# Tuning a nanobody against a MarR family regulator

The target is a MarR family transcriptional regulator from Pseudomonadota: MPVHYFTDFMMDTAMLQTESSARRNFAIQLGQTTRLWRRVIDRELQPYGLTQAAWLPLLFIARGDAPIHQKALAESLGLDASAVVRVLDNLQKQGVIERREGNDRRFKEIHLTESGIALVNRVELIAAQVRNQALEGVSEQDIQQVSRVIGQVIDNLSQTESRQS

The starting binder is a 122-residue nanobody: EVQLQASGGGLVQAGGSLRLSCAASGSNYIRESMAWYRQSPGKERELVAKSAKYEKFYADSVKGRFTISNDAAKNTVDLQMNSLKPEDTAVYYCNAKIIYPSLFGLYERDVWGQGTQVTVSS

Backbone model:
Amino acid sequence: MPVHYFTDFMMDTAMLQTESSARRNFAIQLGQTTRLWRRVIDRELQPYGLTQAAWLPLLFIARGDAPIHQKALAESLGLDASAVVRVLDNLQKQGVIERREGNDRRFKEIHLTESGIALVNRVELIAAQVRNQALEGVSEQDIQQVSRVIGQVIDNLSQTESRQS
Amino acid sequence: EVQLQASGGGLVQAGGSLRLSCAASGSNYIRESMAWYRQSPGKERELVAKSAKYEKFYADSVKGRFTISNDAAKNTVDLQMNSLKPEDTAVYYCNAKIIYPSLFGLYERDVWGQGTQVTVSS
């Protein structure tokens, strides 16, 4: 083993010995928060027949400022095209979306039906209710401070990803 | 990562016209709305015009004179400014509200472009 690698390893180990428990636990607590929050939302949406695989694409269709077609939706979500096809076919069978001819005749635009709009409104209401429950007793000042901190962490991680890709 | 580039500013005489353009770049997001803001020295930044899915908004001071438009082919949002007045002199900023997927639904973020100077001489 090269001497260079031994030196780097010893420095990394020393960092672990001086690390506070708050720093070590930070990512773990974020992960737990995310899993619990998502599980609560999914449970509340279960009576409507929605999983995250379905309601996330549905919200994207509803919220964008222009009509979207299937390929663009998959790209925007960072999802495999075949997975998006299955979700959209199921939503169409449920009467939640429909495909309409747009300006480009090669591609059909994805639009919400009236029942789809109602379902999106329900999803947004449930998400807000879960947010209010999860943030009960948390001040607006603390929310803003945590948002700033998490924003910085996101920026740092995005920078690391750019250097390694 | 989304970046906005604003252009089209300059010097123009009162009554003249300018067209500002804001180009968006990046991937793995959906744009919810785009807007133009302006800021004169000593004043707070103010909303001038906003384009969203089903509606456009204009500040009262610019209604009838400014038109916001979306060019999907160029991935740009333009502000056509007609009948310009000296009080329209400001640095103009484009803004986009973008959304990303998250485990909780949609993560929203405001992204700002660099300003472009508009100067209207009397």
């Amino acid at each position: 083993m090269p001497v260079h690698y031994f030196t780097d390893f010893m420095m990394d180990t020393a960092m672990l010995q001086t690390e506070s428990s708050a720093r070590r636990n930070f990512a773990i607590q974020l992960g737990q928060t995310t899993r619990l929050w998502r599980r609560v939302i999914d449970r509340e949406l279960q009576p409507y027949g929605l999983t995250q695989a379905a309601w996330l694409p549905l919200l994207f269709i509803a919220r964008g400022d222009a009509p979207i077609h299937q390929k663009a939706l998959a790209e925007s979500l960072g999802l495999d095209a075949s997975a998006v096809v299955r979700v959209l076919d199921n939503l169409q069978k449920q009467g939640v979306i429909e495909r309409r001819e747009g300006n480009d005749r090669r591609f059909k635009e994805i639009h919400l039906t009236e029942s789809g709009i109602a379902l999106v409104n329900r999803v947004e209401l449930i998400a807000a209710q879960v947010r209010n429950q999860a943030l009960e007793g948390v001040s607006e000042q603390d929310i803003q401070q945590v948002s700033r901190v998490i924003g910085q962490v996101i920026d740092n991680l995005s920078q690391t990803e750019s250097r390694q890709s | 990562e989304v970046q906005l580039q604003a252009s089209g500013g300059g010097l123009v005489q009162a009554g003249g016209s300018l067209r500002l353009s804001c180009a968006a770049s990046g991937s793995n997001y959906i744009r919810e709305s785009m807007a133009w803001y302006r800021q004169s020295p000593g004043k707070e930044r103010e909303l001038v015009a906003k384009s969203a899915k089903y509606e456009k908004f204009y500040a009262d001071s610019v209604k009838g004179r400014f038109t916001i438009s979306n060019d999907a082919a160029k991935n740009t949002v333009d502000l056509q400014m007609n009948s310009l007045k000296p009080e329209d002199t400001a640095v103009y900023y484009c803004n986009a509200k973008i959304i990303y997927p998250s485990l909780f639904g949609l993560y929203e973020r405001d992204v700002w472009g660099q300003g472009t100077q508009v100067t209207v001489s009397s």

The site is mostly helical. It includes a patch around target T34, W37 and R38, a hydrophobic surface formed by L56, L59, F60 and L77, and a charged stretch where R63 leads into a loop carrying D65. The nanobody's binding loops divide the work: CDR1 and CDR2 gather around target D65, while CDR3 covers much of the hydrophobic surface.

Structures and outcomes here are all model predictions, and experiments might show something different. Residues are numbered sequentially along each chain, without an antibody numbering scheme.

## 1. N28R/I99P

Would N28R/I99P be a gain or a loss for binding? A predicted loss. In the starting design, CDR1's N28 grazes target E75, S76 and G78, and CDR3's I99 rests against target R63. The variant cannot be placed reliably, so its contacts are unknown. Proline may distort CDR3, but either swap could be responsible. The starting design remains the current lead.

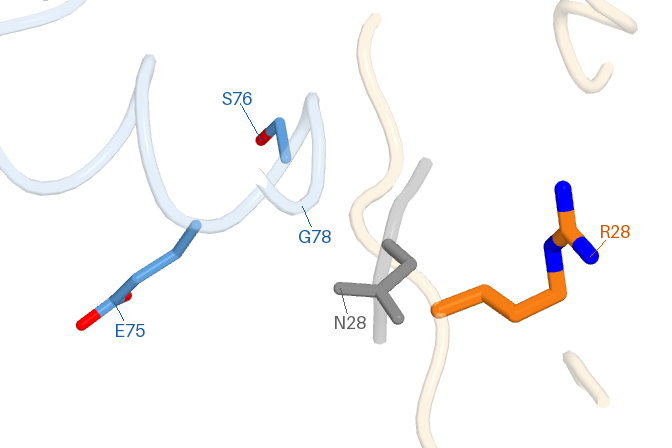
N28R laid onto the earlier design's pose, with the old side chain gray, the new one orange and target E75, S76 and G78 blue. In every panel, a dashed line is a polar contact in that particular model; the discussion ignores those that don't recur across predictions.

## 2. Y100F

Does Y100F gain or lose affinity compared with the current lead? Neither: predicted affinity is about the same. Both rings make only glancing contact with target F60, which suggests that the hydroxyl of this CDR3 tyrosine contributes little. The swap is not kept.

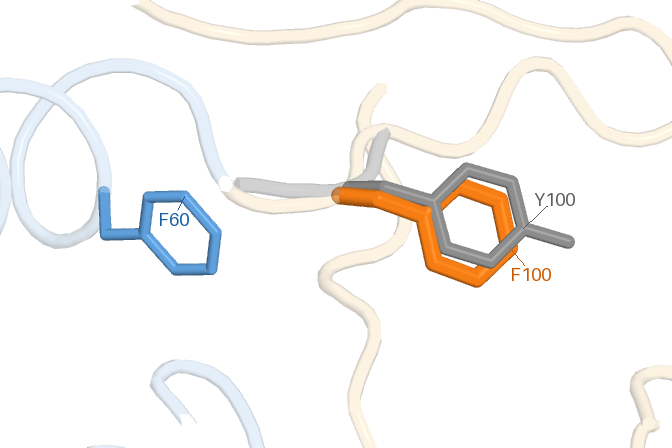
Y100F beside target F60.

## 3. Y29A/R31A

Does Y29A/R31A help, hurt or make no difference? It is predicted to be neutral. In CDR1, position 29 loses a backbone hydrogen bond to target S76. Position 31 loses its packing and salt bridge with target D65 but keeps their backbone-to-backbone bond. New contacts, including a hydrogen bond from binder N70 to target D65, may compensate. The current lead stays.

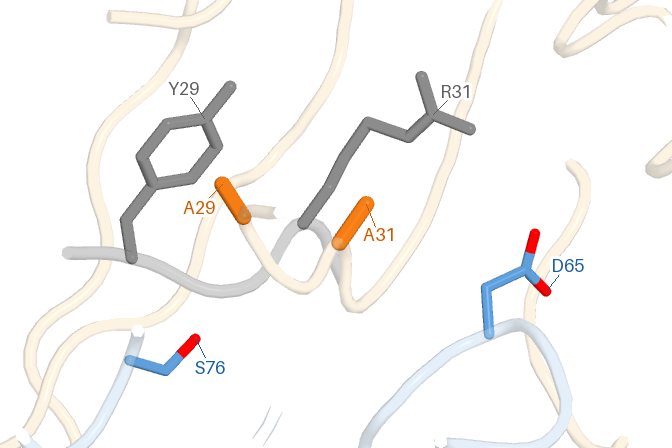
R31A and Y29A with target D65 and S76.

## 4. E108D

Does E108D reduce affinity? No, the model leaves it essentially as is. CDR3's E108 forms a salt bridge with target R63, whereas the shorter aspartate finds no lasting partner. That bridge appears dispensable in this setting, though E108 stays.

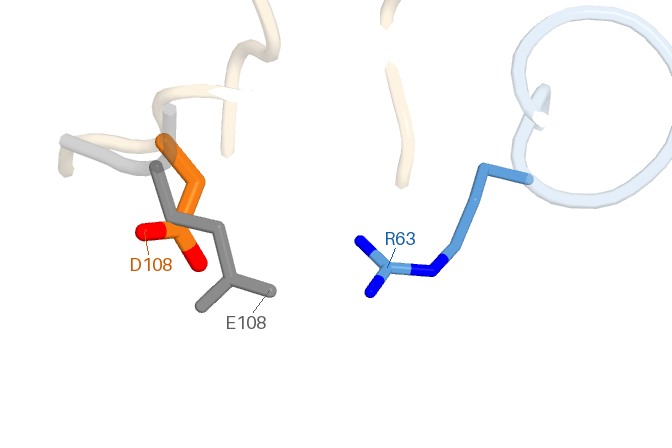
E108D with target R63.

## 5. R31Y

Should we expect R31Y to boost binding? No, expect a decline. Binder R31 meets target D65 through a backbone bond, packing and a salt bridge, while the tyrosine variant has no dependable docked structure. Since alanine is tolerated here in trial 3, a poorly fitting ring is a likelier cause than lost charge alone. R31 stays.

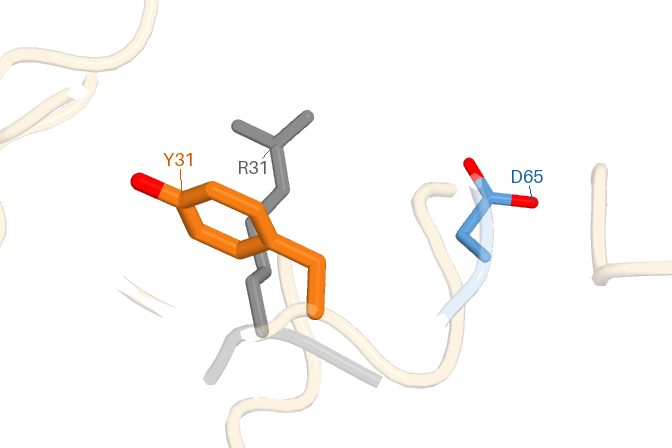
R31Y with target D65.

## 6. E32V/F104L

Is E32V/F104L a gain or a loss? A predicted gain. In CDR1, valine gives up E32's packing and salt bridge with target R63 and only skims R63 and D65. In CDR3, leucine keeps F104's contacts with target T34 and W37 and adds R38. A smaller, branched side chain may fit that helix better, although neither swap is tested alone. Both enter the current lead.

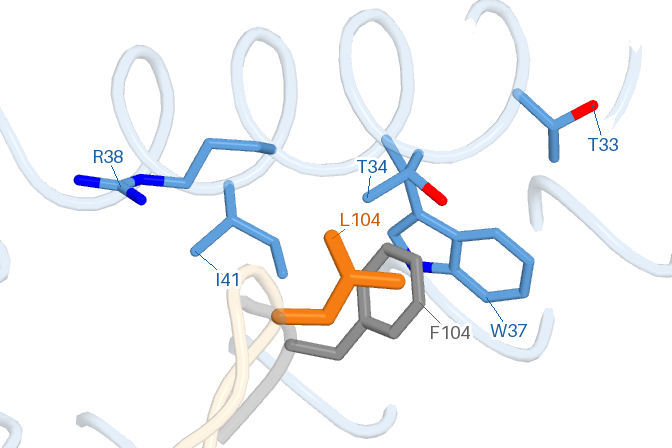
F104L among target T33, T34, W37, R38 and I41.

## 7. K53L/P101Y

Does K53L/P101Y gain or lose affinity? It loses a great deal of predicted affinity. CDR2's K53 hydrogen-bonds to the backbone of target I61 and A62, which leucine's side chain cannot do. CDR3's P101 sits against target L56 and F60, where tyrosine may be too bulky. With no trustworthy placement for the variant, both explanations are tentative. The pair is dropped.

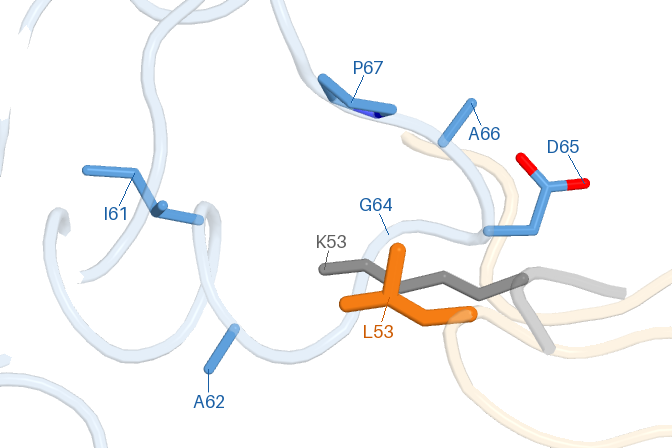
K53L near target I61, A62, G64 and D65.

## 8. I30A/Y107P

Is I30A/Y107P helpful, harmful or neutral? Harmful, the model says. CDR1's I30 leans on target F60 and S76, and alanine keeps only F60. Position 107 in CDR3 has no stable target contact before or after, but proline could reshape the loop. Either effect might outweigh the new hydrogen bonds that appear elsewhere, to target D65 and R63. Neither swap is kept.

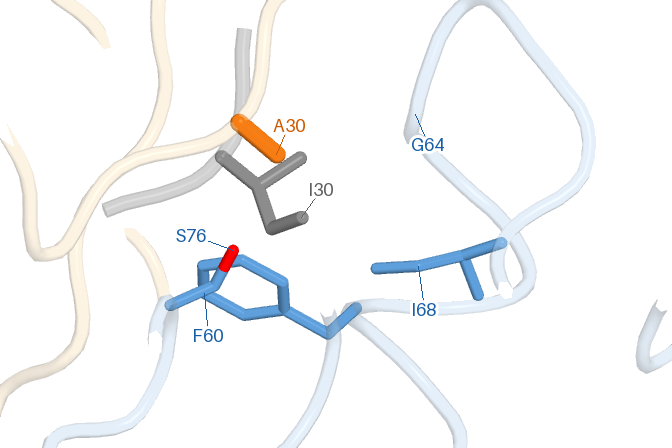
I30A with target F60, G64, I68 and S76.

## 9. N28G

Does N28G weaken binding? No, computed binding holds about level. Binder N28 only brushes target E75, S76 and G78, and glycine still brushes the first two. The side chain seems to offer little at this stage, and the current lead is unchanged.

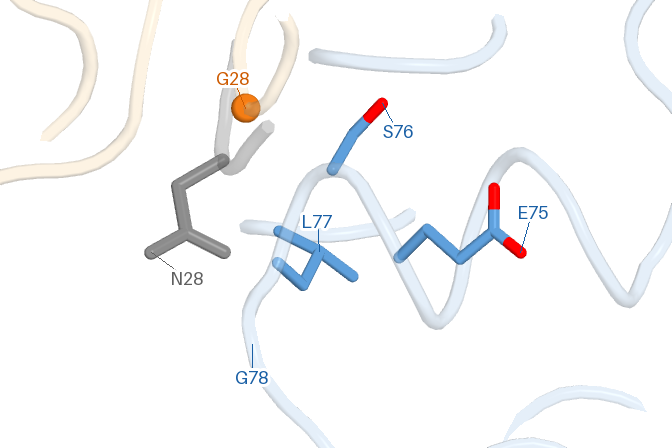
N28G beside target E75, S76, L77 and G78.

## 10. S102H/G105Y

Is S102H/G105Y likely to boost binding? No, expect little change. In CDR3, Y105 turns glycine's faint contacts into packing against target L59, E124 and A127, plus a hydrogen bond to E124. Meanwhile, position 102 loses its backbone hydrogen bond to target Q52. The effects may cancel, or both may be small. The pair is set aside.

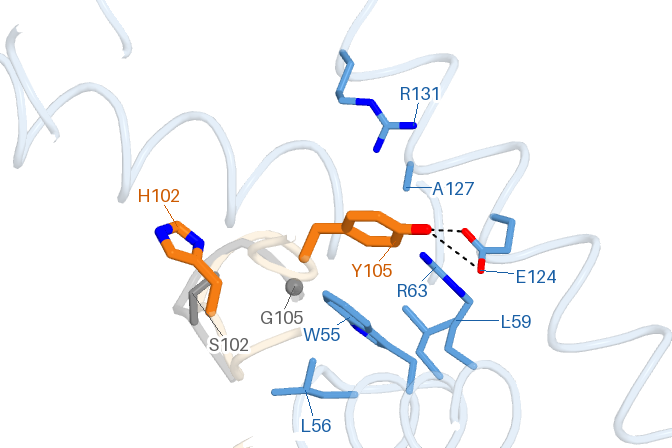
G105Y and S102H with target residues including L56, L59, E124 and A127.

## 11. L103Y

Would L103Y be a gain or a loss? A computed gain. This CDR3 position keeps its packing against target T34 and its backbone hydrogen bonds to R38 and Q52, and now also lies against R38. Aromatic rings pair well with arginine's long side chain and flat charged tip, a plausible source of the benefit. Y103 joins the current lead.

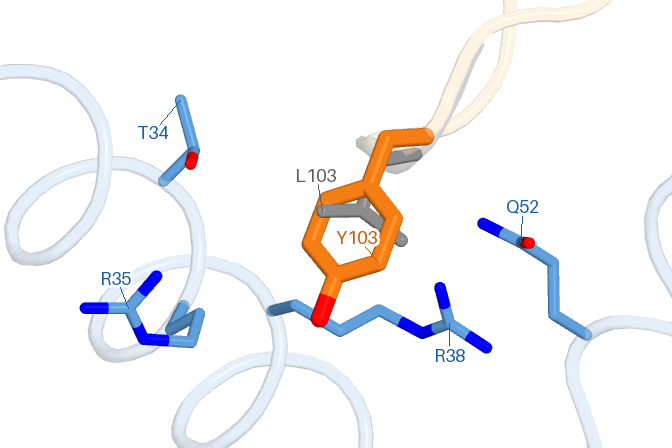
L103Y with target T34, R35, R38 and Q52.

## 12. L106I

Does L106I gain or lose affinity? It gains predicted affinity. CDR3's L106 contacts target L56, L59 and F60, while isoleucine keeps only F60. Binder I30 also shifts from target S76 to G64. These contacts do not readily explain the improvement. I106 is carried forward.

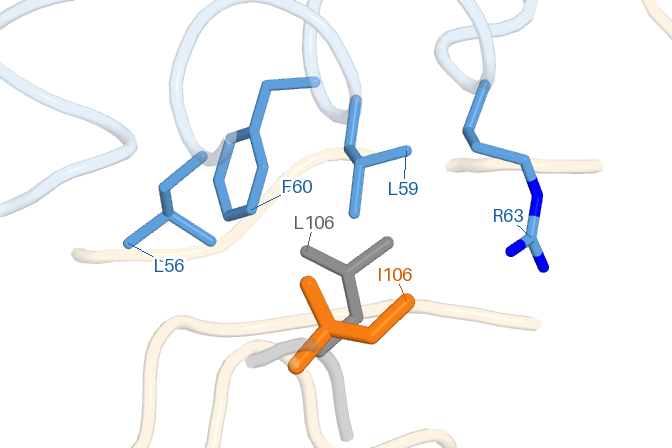
L106I with target L56, L59, F60 and R63.

## 13. S33T/P101A

Does S33T/P101A help, hurt or do neither? It is predicted to hurt badly. CDR1's position 33 stays on the fringe near target D65, while position 101 keeps target F60 but trades L77 for L56. CDR1 also rearranges: R31 gains contacts, but Y29 loses its backbone bond with target S76, and I30 comes away from target F60 and G64. Proline's rigidity may help seat both loops, though S33T could share the blame. Both swaps are dropped.

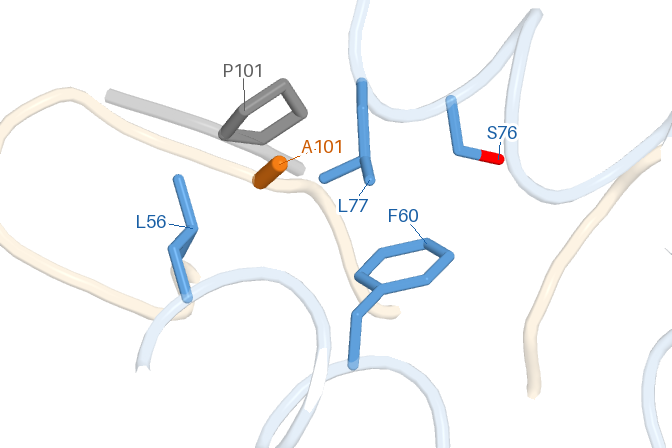
P101A with target L56, F60, S76 and L77.

## 14. N28G/Y103W

Does N28G/Y103W reduce affinity? Yes, predicted affinity falls sharply. Binder W103 keeps target T34 and Q52 but loses both the packing and the backbone bond with R38, perhaps because its larger ring fits poorly. N28G is neutral in trial 9, yet binder N28 has since acquired a backbone bond with target E75, which this variant lacks. Either swap may therefore matter, and neither is kept.

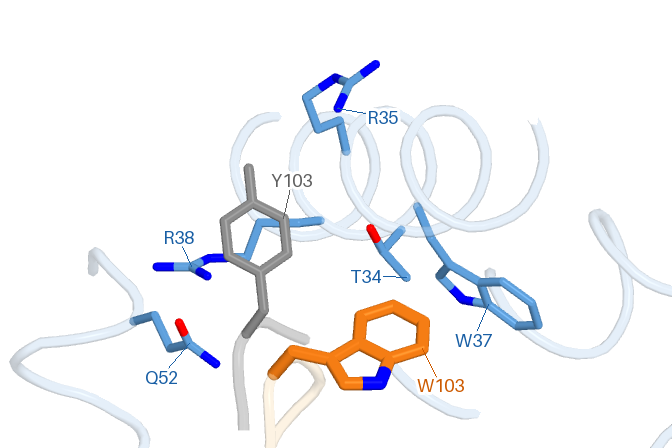
Y103W with target T34, R35, W37, R38 and Q52.

## 15. M34H/Y100R

Should we expect a boost from M34H/Y100R? Yes, the model predicts one. In CDR1, histidine replaces methionine's slight contact with target D65 with a hydrogen bond, suitable chemistry beside a carboxylate. Binder R100, like the tyrosine before it, only grazes target F60. The new bond is the visible difference, but the swaps' shares cannot be separated. Both join the current lead.

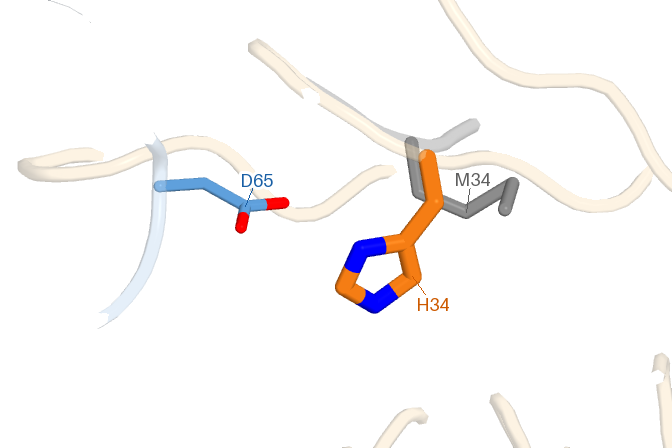
Binder M34H with target D65.

## 16. P101I

Is P101I a gain or a loss? A large predicted loss. Isoleucine keeps proline's contacts with target F60 and L77 and adds S76. However, binder Y29 loses its backbone bond with target S76, binder I30 leaves target G64, and binder K53 loses its bond to target A62. As in trial 13, replacing this proline seems to unsettle contacts beyond its own loop. P101 stays.

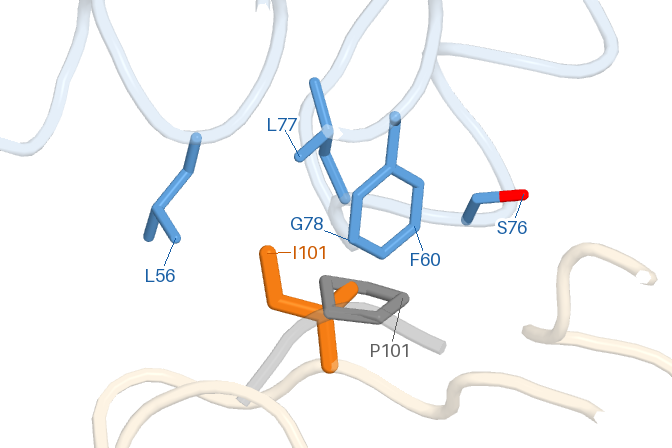
P101I with target L56, F60, S76, L77 and G78.

## What this target wants

The best design carries E32V/M34H/Y100R/L103Y/F104L/L106I. It has a confidently modelled interface and is predicted to bind far better than the start.

Its sequence is: EVQLQASGGGLVQAGGSLRLSCAASGSNYIRVSHAWYRQSPGKERELVAKSAKYEKFYADSVKGRFTISNDAAKNTVDLQMNSLKPEDTAVYYCNAKIIRPSYLGIYERDVWGQGTQVTVSS

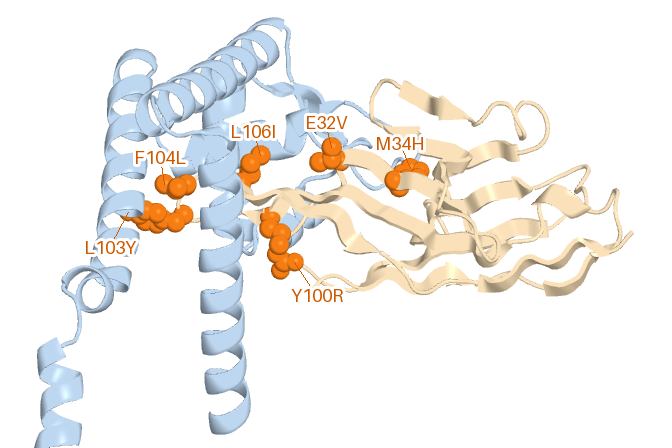
The final complex, with the target pale blue, the binder pale orange and side chains that differ from the start as orange spheres.

Against the target helix bearing T34, W37 and R38, the predictions favor tyrosine at binder position 103 and, as part of a paired swap, leucine at 104. Around target F60, they favor compact hydrophobic side chains: binder I30, I99, P101 and I106.

Near target D65, the favored chemistry is polar. Binder H34 and R31 engage the aspartate, while K53 bonds to the nearby target backbone. Binder N28 and Y29 add backbone bonds with target E75 and S76. Individual salt bridges look less important, since variants lacking the one at binder position 31, 32 or 108 hold level or improve.

Above all, the predictions favor keeping P101, as every variant replacing it fares far worse. They also argue against tyrosine at 31 and, less certainly because the swaps come in pairs, against tryptophan at 103, leucine at 53, alanine at 30 and proline at 99 or 107. An extra local contact seems to be worth little if the neighboring loops lose their hold.